The target is an SRCR domain-containing protein from Gnathostomata.

Target sequence: GSPPRRVSQTTPGPTSSNSTVRLIGSTSRCSGRVEIFRNGQWGTVCDDFWSLNNAQVVCQQVGCGRATRALRWAYFGPGSGPIWLDNVQCSGNELSITDCVHGGLGSHNCRHDEDAGVICQGKCIFLF

Starting nanobody, numbered sequentially along the chain: DVQLVESGGGLVHPGGSLRLSCAASGRTSSIVDYGWFRQAPGKDREFVAAIELSDDSTYYADSVQGRFTISRDNDKNSVYLQMNSLKPEDTAVYYCAAKALLRRGGTSYGRVYWGRGTQVTVSS

Co-folded model of the target and the binder:
């Protein structure tokens, strides 16, 4: 006879209390300067090698669908604090921007007028 | 390395136009985009416009959108900022910047080069 059908169905709703990536400096929650929470501080990402693949990882990580733009030159304004990543080179499929190739946490030769940003398509999952 | 020389600044009445030029020299083949920034007295330097050399994509600060146009000339290694409908608030030193992608010791990295700036004054 057939084995009992087992339905794997308990996907919890969105669990959000500790976001390590945020988008700042825009009126849309799905565009802005990329900031990363590490070592107790929000910091920025330098725009060296900043690409659409990098933006894609960020947009997916923050739940905002596909990336449409990768922005350089602090388009969304300069941030403050540490610059956590530089020379980020994502394939586009990574789960977190910190999993991409980069120059090492906190290793950079940048200033905040080089802070990276993204514009995402904005097909966000609804938050409950 | 890369040197950037801005020109075309000056005094203009409100509503007027100016065209800024930025000539790049040196190791320009590694440049991947140019930007224009400006700094008014007592204020932080702020982004104005940028152009990506790979596909000529452009983007602008909200305060200049529709009035300023960035463009470039590959043959002359030059970037331009056409500034129309100038306002007193546009008074600032304008700086050209170039981002180059370089290799050193087997490692790839970016480098920004800055020009010395050109003064734009919009005044009655």
């Amino acid at each position: 006879g057939s084995p009992p059908r087992r339905v794997s169905q308990t996907t919890p709703g969105p669990t959000s209390s500790n976001s390590t990536v945020r988008l700042i400096g825009s009126t849309s929650r799905c565009s802005g300067r990329v900031e990363i929470f590490r070592n107790g501080q929000w910091g920025t990402v330098c725009d060296d090698f900043w690409s659409l693949n990098n933006a894609q990882v960020v947009c997916q990580q923050v739940g905002c669908g596909r990336a449409t733009r990768a922005l350089r030159w602090a388009y969304f304004g300069p941030g403050s604090g540490p610059i956590w990543l530089d020379n980020v080179q994502c394939s586009g499929n990574e789960l977190s921007i910190t999993d991409c190739v980069h120059g090492g946490l906190g290793s950079h030769n940048c200033r905040h007028d080089e802070d990276a940003g993204v514009i995402c398509q904005g097909k966000c999952i609804f938050l409950f | 390395d890369v040197q950037l020389v801005e020109s075309g600044g000056g005094l203009v009445h409100p509503g007027g136009s100016l065209r800024l030029s930025c000539a790049a020299s040196g190791r320009t083949s590694s440049i991947v985009d140019y930007g224009w920034f400006r700094q008014a007295p007592g204020k932080d330097r702020e982004f104005v416009a940028a152009i990506e050399l790979s596909d000529d994509s452009t983007y602008y600060a909200d305060s200049v959108q529709g009035r300023f146009t960035i463009s470039r000339d590959n043959d002359k290694n030059s970037v331009y900022l056409q500034m129309n409908s100038l306002k007193p608030e546009d008074t600032a030193v304008y700086y050209c910047a170039a981002k180059a992608l370089l290799r050193r010791g087997g490692t790839s990295y970016g480098r920004v080069y800055w020009g010395r700036g050109t003064q734009v004054t919009v005044s009655s």

All structures and binding effects described here are computed, not measured.

## Step 1: S108R

Q: In the binder's CDR3, S108 rests against target F49 and hydrogen-bonds through its backbone to target N87. Does S108R make this nanobody a better binder?

A: Yes, it is predicted to. Arginine keeps the F49 contact, hydrogen-bonds to the N87 backbone, and both touches and hydrogen-bonds to target Q89. Its longer reach probably explains the gain. This variant becomes the reference, the best design so far.

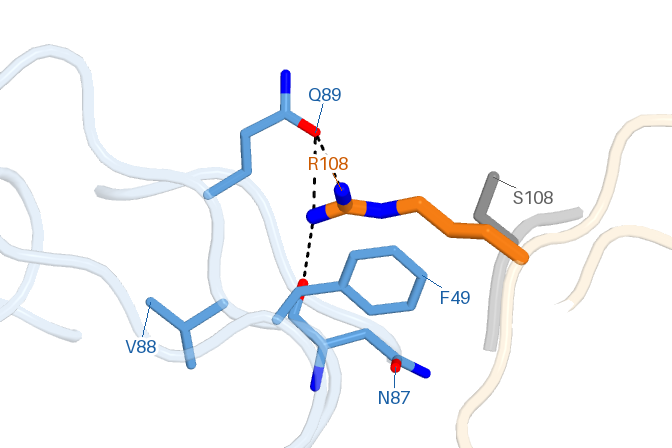
S108R with target F49, N87, V88 and Q89; close-ups show the old side chain in gray, the new in orange and target residues in blue. Dashes in these pictures mark polar contacts in a single prediction; the text follows the consensus of the predictions, so the two can differ.

## Step 2: L101I+Y109N

Q: In CDR3, L101 lies against target F49, while Y109 only grazes target F49, N87 and N109. Would L101I+Y109N help or hurt the interaction?

A: Hurt, and badly, in the prediction. Isoleucine still meets F49 and the new asparagine remains peripheral, so the contacts do not explain the loss. Neither mutation can be blamed alone, and both are dropped.

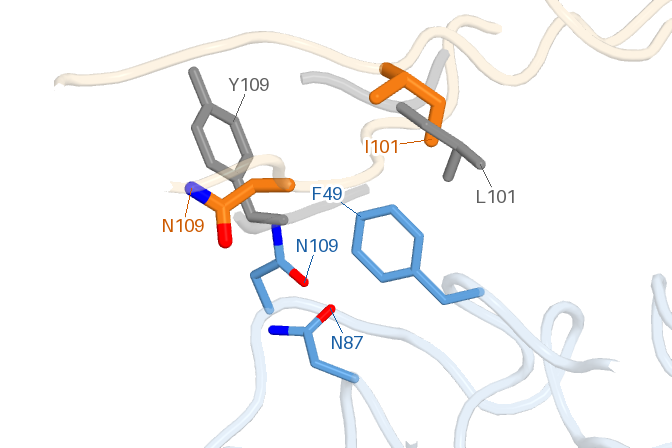
L101I+Y109N with target F49, N87 and N109.

## Step 3: T58D+G110K

Q: T58 in CDR2 brushes target R69, and the backbone of G110 in CDR3 hydrogen-bonds to target D48 and N109. True or false: T58D+G110K would cost the binder some binding.

A: False; predicted binding is retained. Binder D58 makes no lasting contact. The lysine lies against target D48 and F49 but keeps only the backbone bond to N109, and binder D62 gains a hydrogen bond to target Y75. Gains and losses may cancel, and the reference stands.

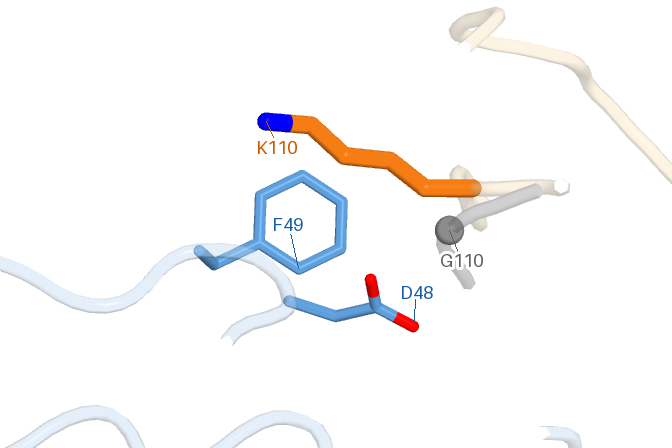
G110K with target D48 and F49.

## Step 4: G110Q

Q: Binder G110 still offers only backbone bonds to target D48 and N109. Does the G110Q variant gain or lose affinity compared with the reference?

A: It gains predicted affinity. Glutamine sits against target D48 and F49 and keeps the N109 bond, as lysine did, but also hydrogen-bonds to the F49 backbone. That added bond may make the difference. G110Q joins S108R in the reference.

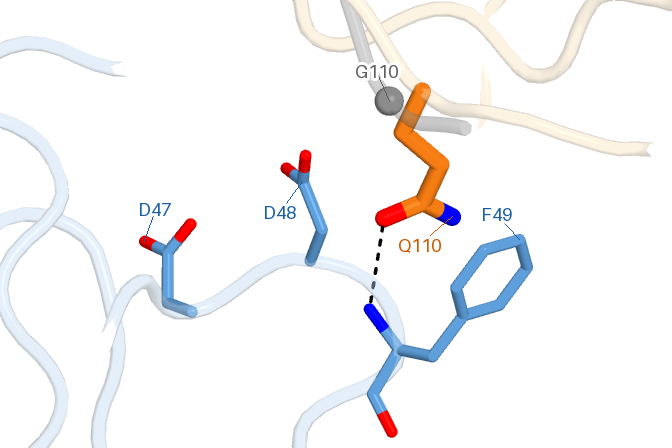
G110Q with target D47, D48 and F49.

## Step 5: A97I+Q110F

Q: In CDR3, A97 touches target W73, and Q110 engages target D48, F49 and N109. Compare A97I+Q110F with the reference: which binds more tightly?

A: The reference, by a wide computed margin. Both new side chains keep their packing partners, but phenylalanine cannot hydrogen-bond to the F49 backbone. Binder D33 also loses its bond to W73, and binder Y59 its contact with target Y75. The missing amide, crowding by isoleucine, or both could be responsible.

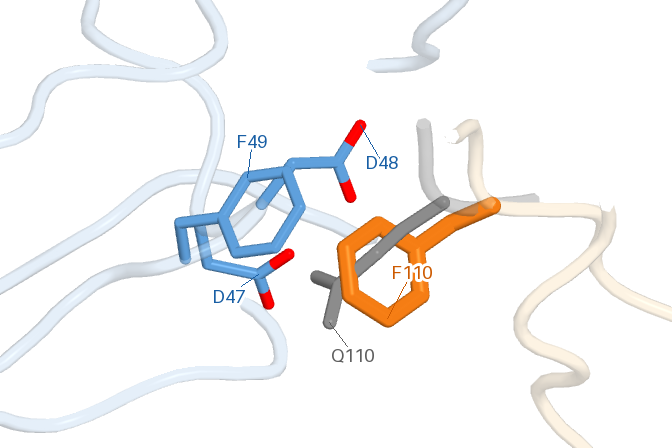
Q110F with target D47, D48 and F49.

## Step 6: V32I

Q: V32 in CDR1 makes only glancing contact with target R72. Would the V32I variant be a stronger or a weaker candidate for binding?

A: Neither; it is modelled as equivalent. Isoleucine hardly reaches R72 either, so its extra carbon probably finds little to do. The reference is unchanged.

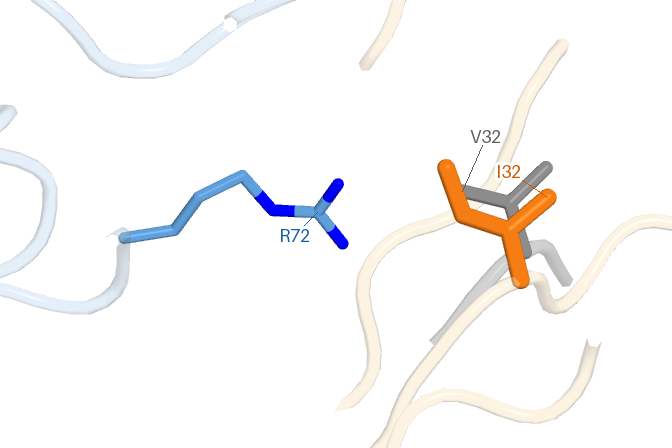
V32I with target R72.

## Step 7: D33N+L101D

Q: D33 in CDR1 forms a salt bridge with target R72, and touches and hydrogen-bonds to target W73. Binder L101 leans on target F49. Does D33N+L101D make a better binder?

A: No, it is predicted to be no different. Asparagine keeps both W73 interactions without the salt bridge, and the new aspartate only skims F49. Neither the bridge nor the leucine contact appears essential. The pair is not kept.

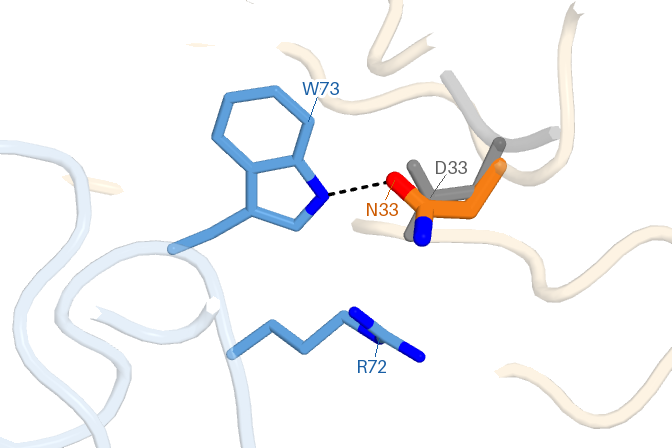
D33N with target R72 and W73.

## Step 8: D33S

Q: Binder D33 again starts out paired with target R72 and bonded to target W73. Would D33S help or hurt the interaction?

A: Neither, really, by the computation. Serine gives up the salt bridge but still touches and hydrogen-bonds to W73, which binder A50 now contacts too. A small polar side chain seems sufficient here. The reference stays as it is.

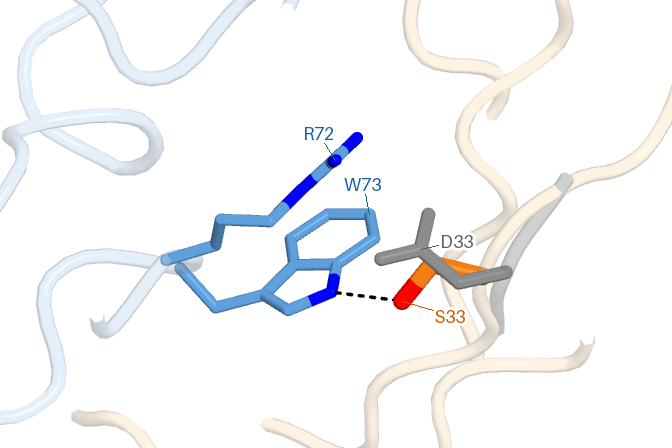
D33S with target R72 and W73.

## Step 9: K99V

Q: K99 in CDR3 forms salt bridges with target D47, D48 and E114 and lies along target W73. True or false: K99V would cost the binder some binding.

A: True, and the predicted loss is large. The variant cannot be placed reliably on the target, so its contacts are unknown. A short, uncharged valine presumably leaves the acidic cluster without a partner. K99 stays.

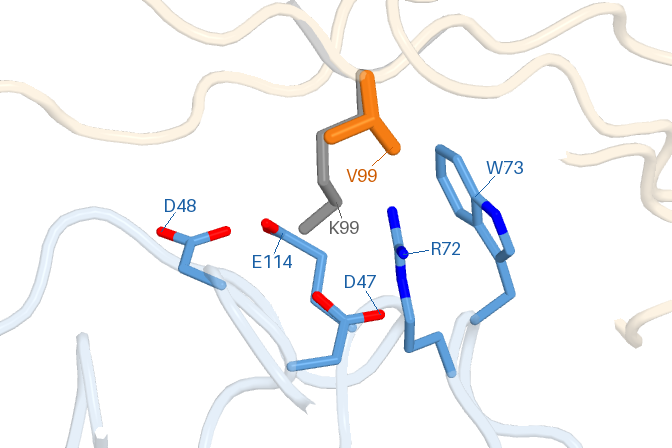
K99V, overlaid on the reference's pose, with target D47, D48, R72, W73 and E114.

## Step 10: Y59H

Q: Y59 in CDR2 nestles against target L71 and Y75 and hydrogen-bonds to the backbone of target R72. Does the Y59H variant gain or lose affinity?

A: It loses predicted affinity. Histidine keeps Y75 and finds a hydrogen bond to target R69, but gives up L71 and the R72 backbone. Tyrosine's larger ring and hydroxyl probably span this patch better, and Y59 is retained.

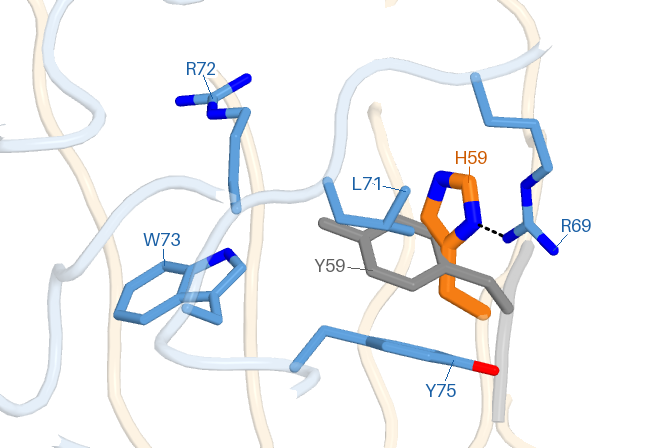
Y59H with target R69, L71, R72, W73 and Y75.

## Step 11: V112P

Q: V112 in CDR3 sits against target W73 and E114. Compare V112P with the reference: which binds more tightly?

A: Neither; they look equivalent in the model. Proline keeps both contacts, and binder W114 now touches W73 as well. One compact nonpolar residue apparently stands in for another, and the reference holds.

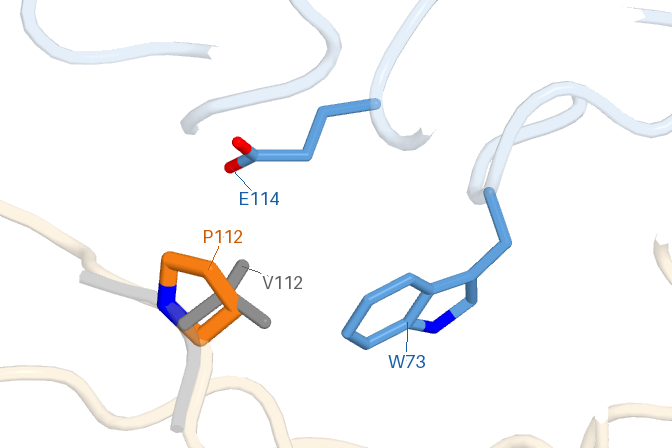
V112P with target W73 and E114.

## Step 12: D33S+V112A

Q: Binder D33 engages target R72 and W73, while binder V112 meets target W73 and E114. Would D33S+V112A be a stronger or a weaker candidate for binding?

A: Stronger, the prediction suggests. Serine keeps the W73 interactions, alanine keeps valine's partners, and R72 loses its bridge to position 33 but gains a hydrogen bond from binder Q110. D33S alone was neutral, so the gain probably needs V112A, by itself or with serine. Smaller side chains may let the loops settle around W73. Both mutations enter the reference.

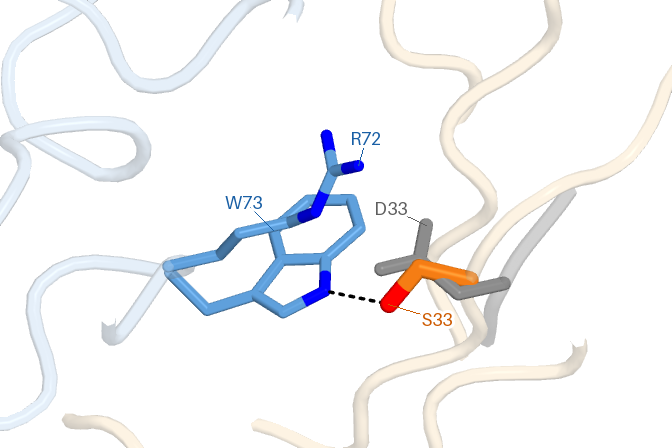
D33S with target R72 and W73.

## Step 13: Y34K

Q: Y34 in CDR1 scarcely reaches target W73. Does Y34K make this nanobody a better binder?

A: No, its computed binding is about the same. Lysine is just as peripheral, which may be why. Binder K99, close to the like-charged target R72 in the current reference, is no longer near it, without evident benefit. Y34K is set aside.

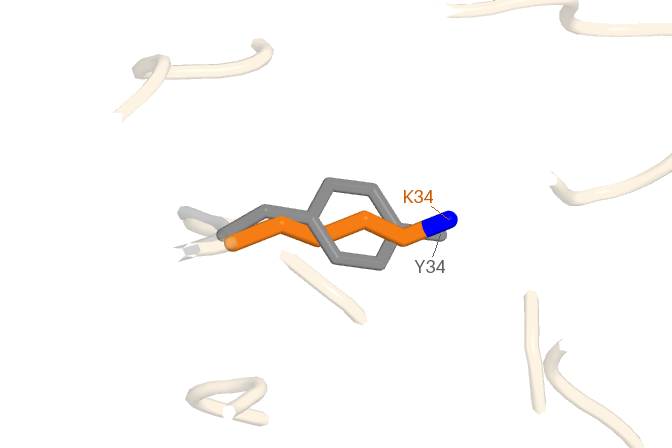
Y34K, with no target residue near enough to draw.

## Step 14: K99Y

Q: Binder K99 bridges to target D47, D48 and E114, touches W73 and sits near R72. Would K99Y help or hurt the interaction?

A: Hurt, with a large predicted loss. No dependable binding arrangement emerges, so new contacts cannot be assigned. Since small valine and bulky tyrosine both fare badly, the positive charge is probably what matters. The reference keeps its lysine.

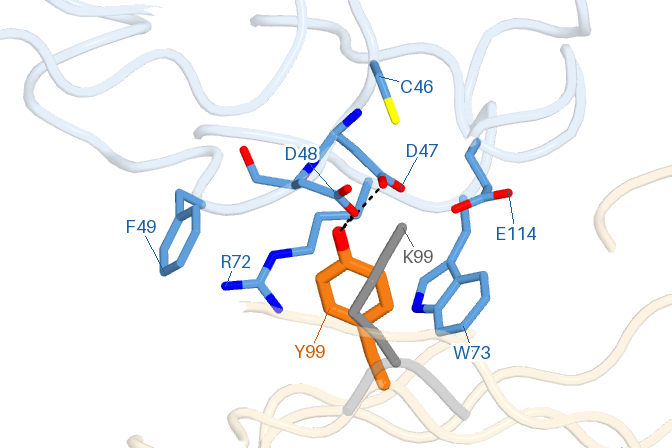
K99Y with target C46, D47, D48, F49, R72, W73 and E114.

## Step 15: Y109M+A112E

Q: Binder Y109 lightly touches target F49 and N109, and binder A112 rests on target W73 and E114. True or false: Y109M+A112E would cost the binder some binding.

A: True, binding is predicted to weaken. Methionine stays marginal, while glutamate keeps alanine's contacts but puts a negative charge beside E114. Repulsion is a plausible cause, though losing the tyrosine may also matter. Binder K99 no longer sits near target R72, which does not rescue the variant. Neither mutation is kept.

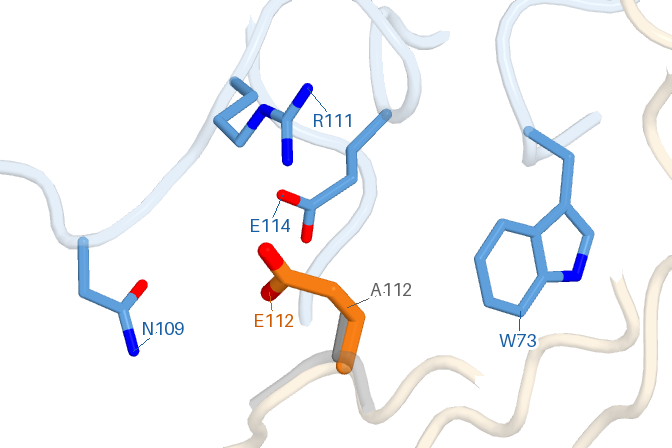
A112E with target W73, N109, R111 and E114.

## Step 16: G35L

Q: G35 in CDR1 has only faint contact with target W73. Does the G35L variant gain or lose affinity compared with the reference?

A: It loses a great deal of predicted affinity. Leucine now presses on W73, and binder D44, R45 and A50 gain packing against target P78, D113 and W73, respectively. However, binder S33 loses both its W73 interactions, and binder F47 parts from target Y75. The added bulk probably shifts how W73 is seated. G35 stays.

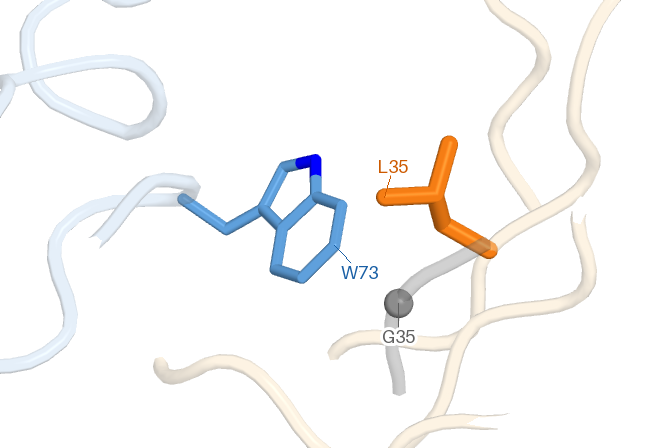
G35L with target W73.

## What this target wants

The best design is S108R+G110Q+D33S+V112A, from step 12. It is predicted to bind far better than the start, and its interface is modelled with confidence.

Final sequence: DVQLVESGGGLVHPGGSLRLSCAASGRTSSIVSYGWFRQAPGKDREFVAAIELSDDSTYYADSVQGRFTISRDNDKNSVYLQMNSLKPEDTAVYYCAAKALLRRGGTRYQRAYWGRGTQVTVSS

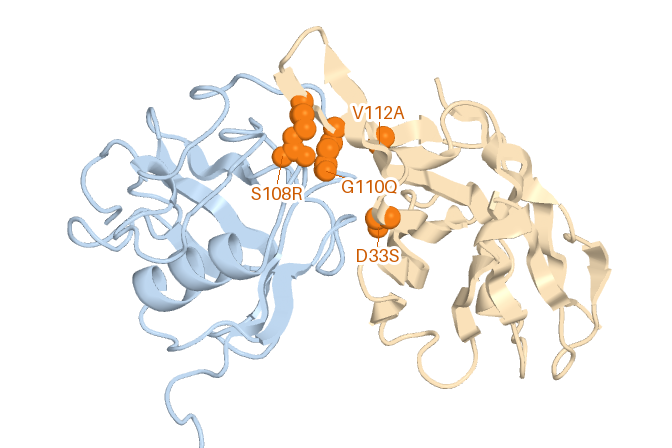
The final complex, with the target in pale blue, the binder in pale orange and the mutated side chains as orange spheres.

The predictions favor a binder that surrounds target W73 without crowding it. Binder S33, F37, F47, A97, K99 and A112 all touch that residue. A small hydrogen-bonding side chain suits position 33, a compact nonpolar one suits 112, and glycine leaves room at 35.

They also favor lysine at binder position 99, facing target D47, D48 and E114, and tyrosine at 59, against target L71 and Y75. Near target F49, glutamine at 110 supplies both packing and hydrogen bonds. Arginine at 108 helps when introduced, although it is not among the final model's main contacts. Binder R45 and W114 engage target D113, and binder E52 pairs with target R72, but these positions are untested.

The predictions argue against removing the charge at 99, shrinking the ring at 59 or adding bulk at 35. They also disfavor A97I+Q110F, L101I+Y109N and Y109M+A112E, with no single culprit established. Both pairs that replace binder Y109 fare poorly, so light contact does not guarantee that a residue is safe to change.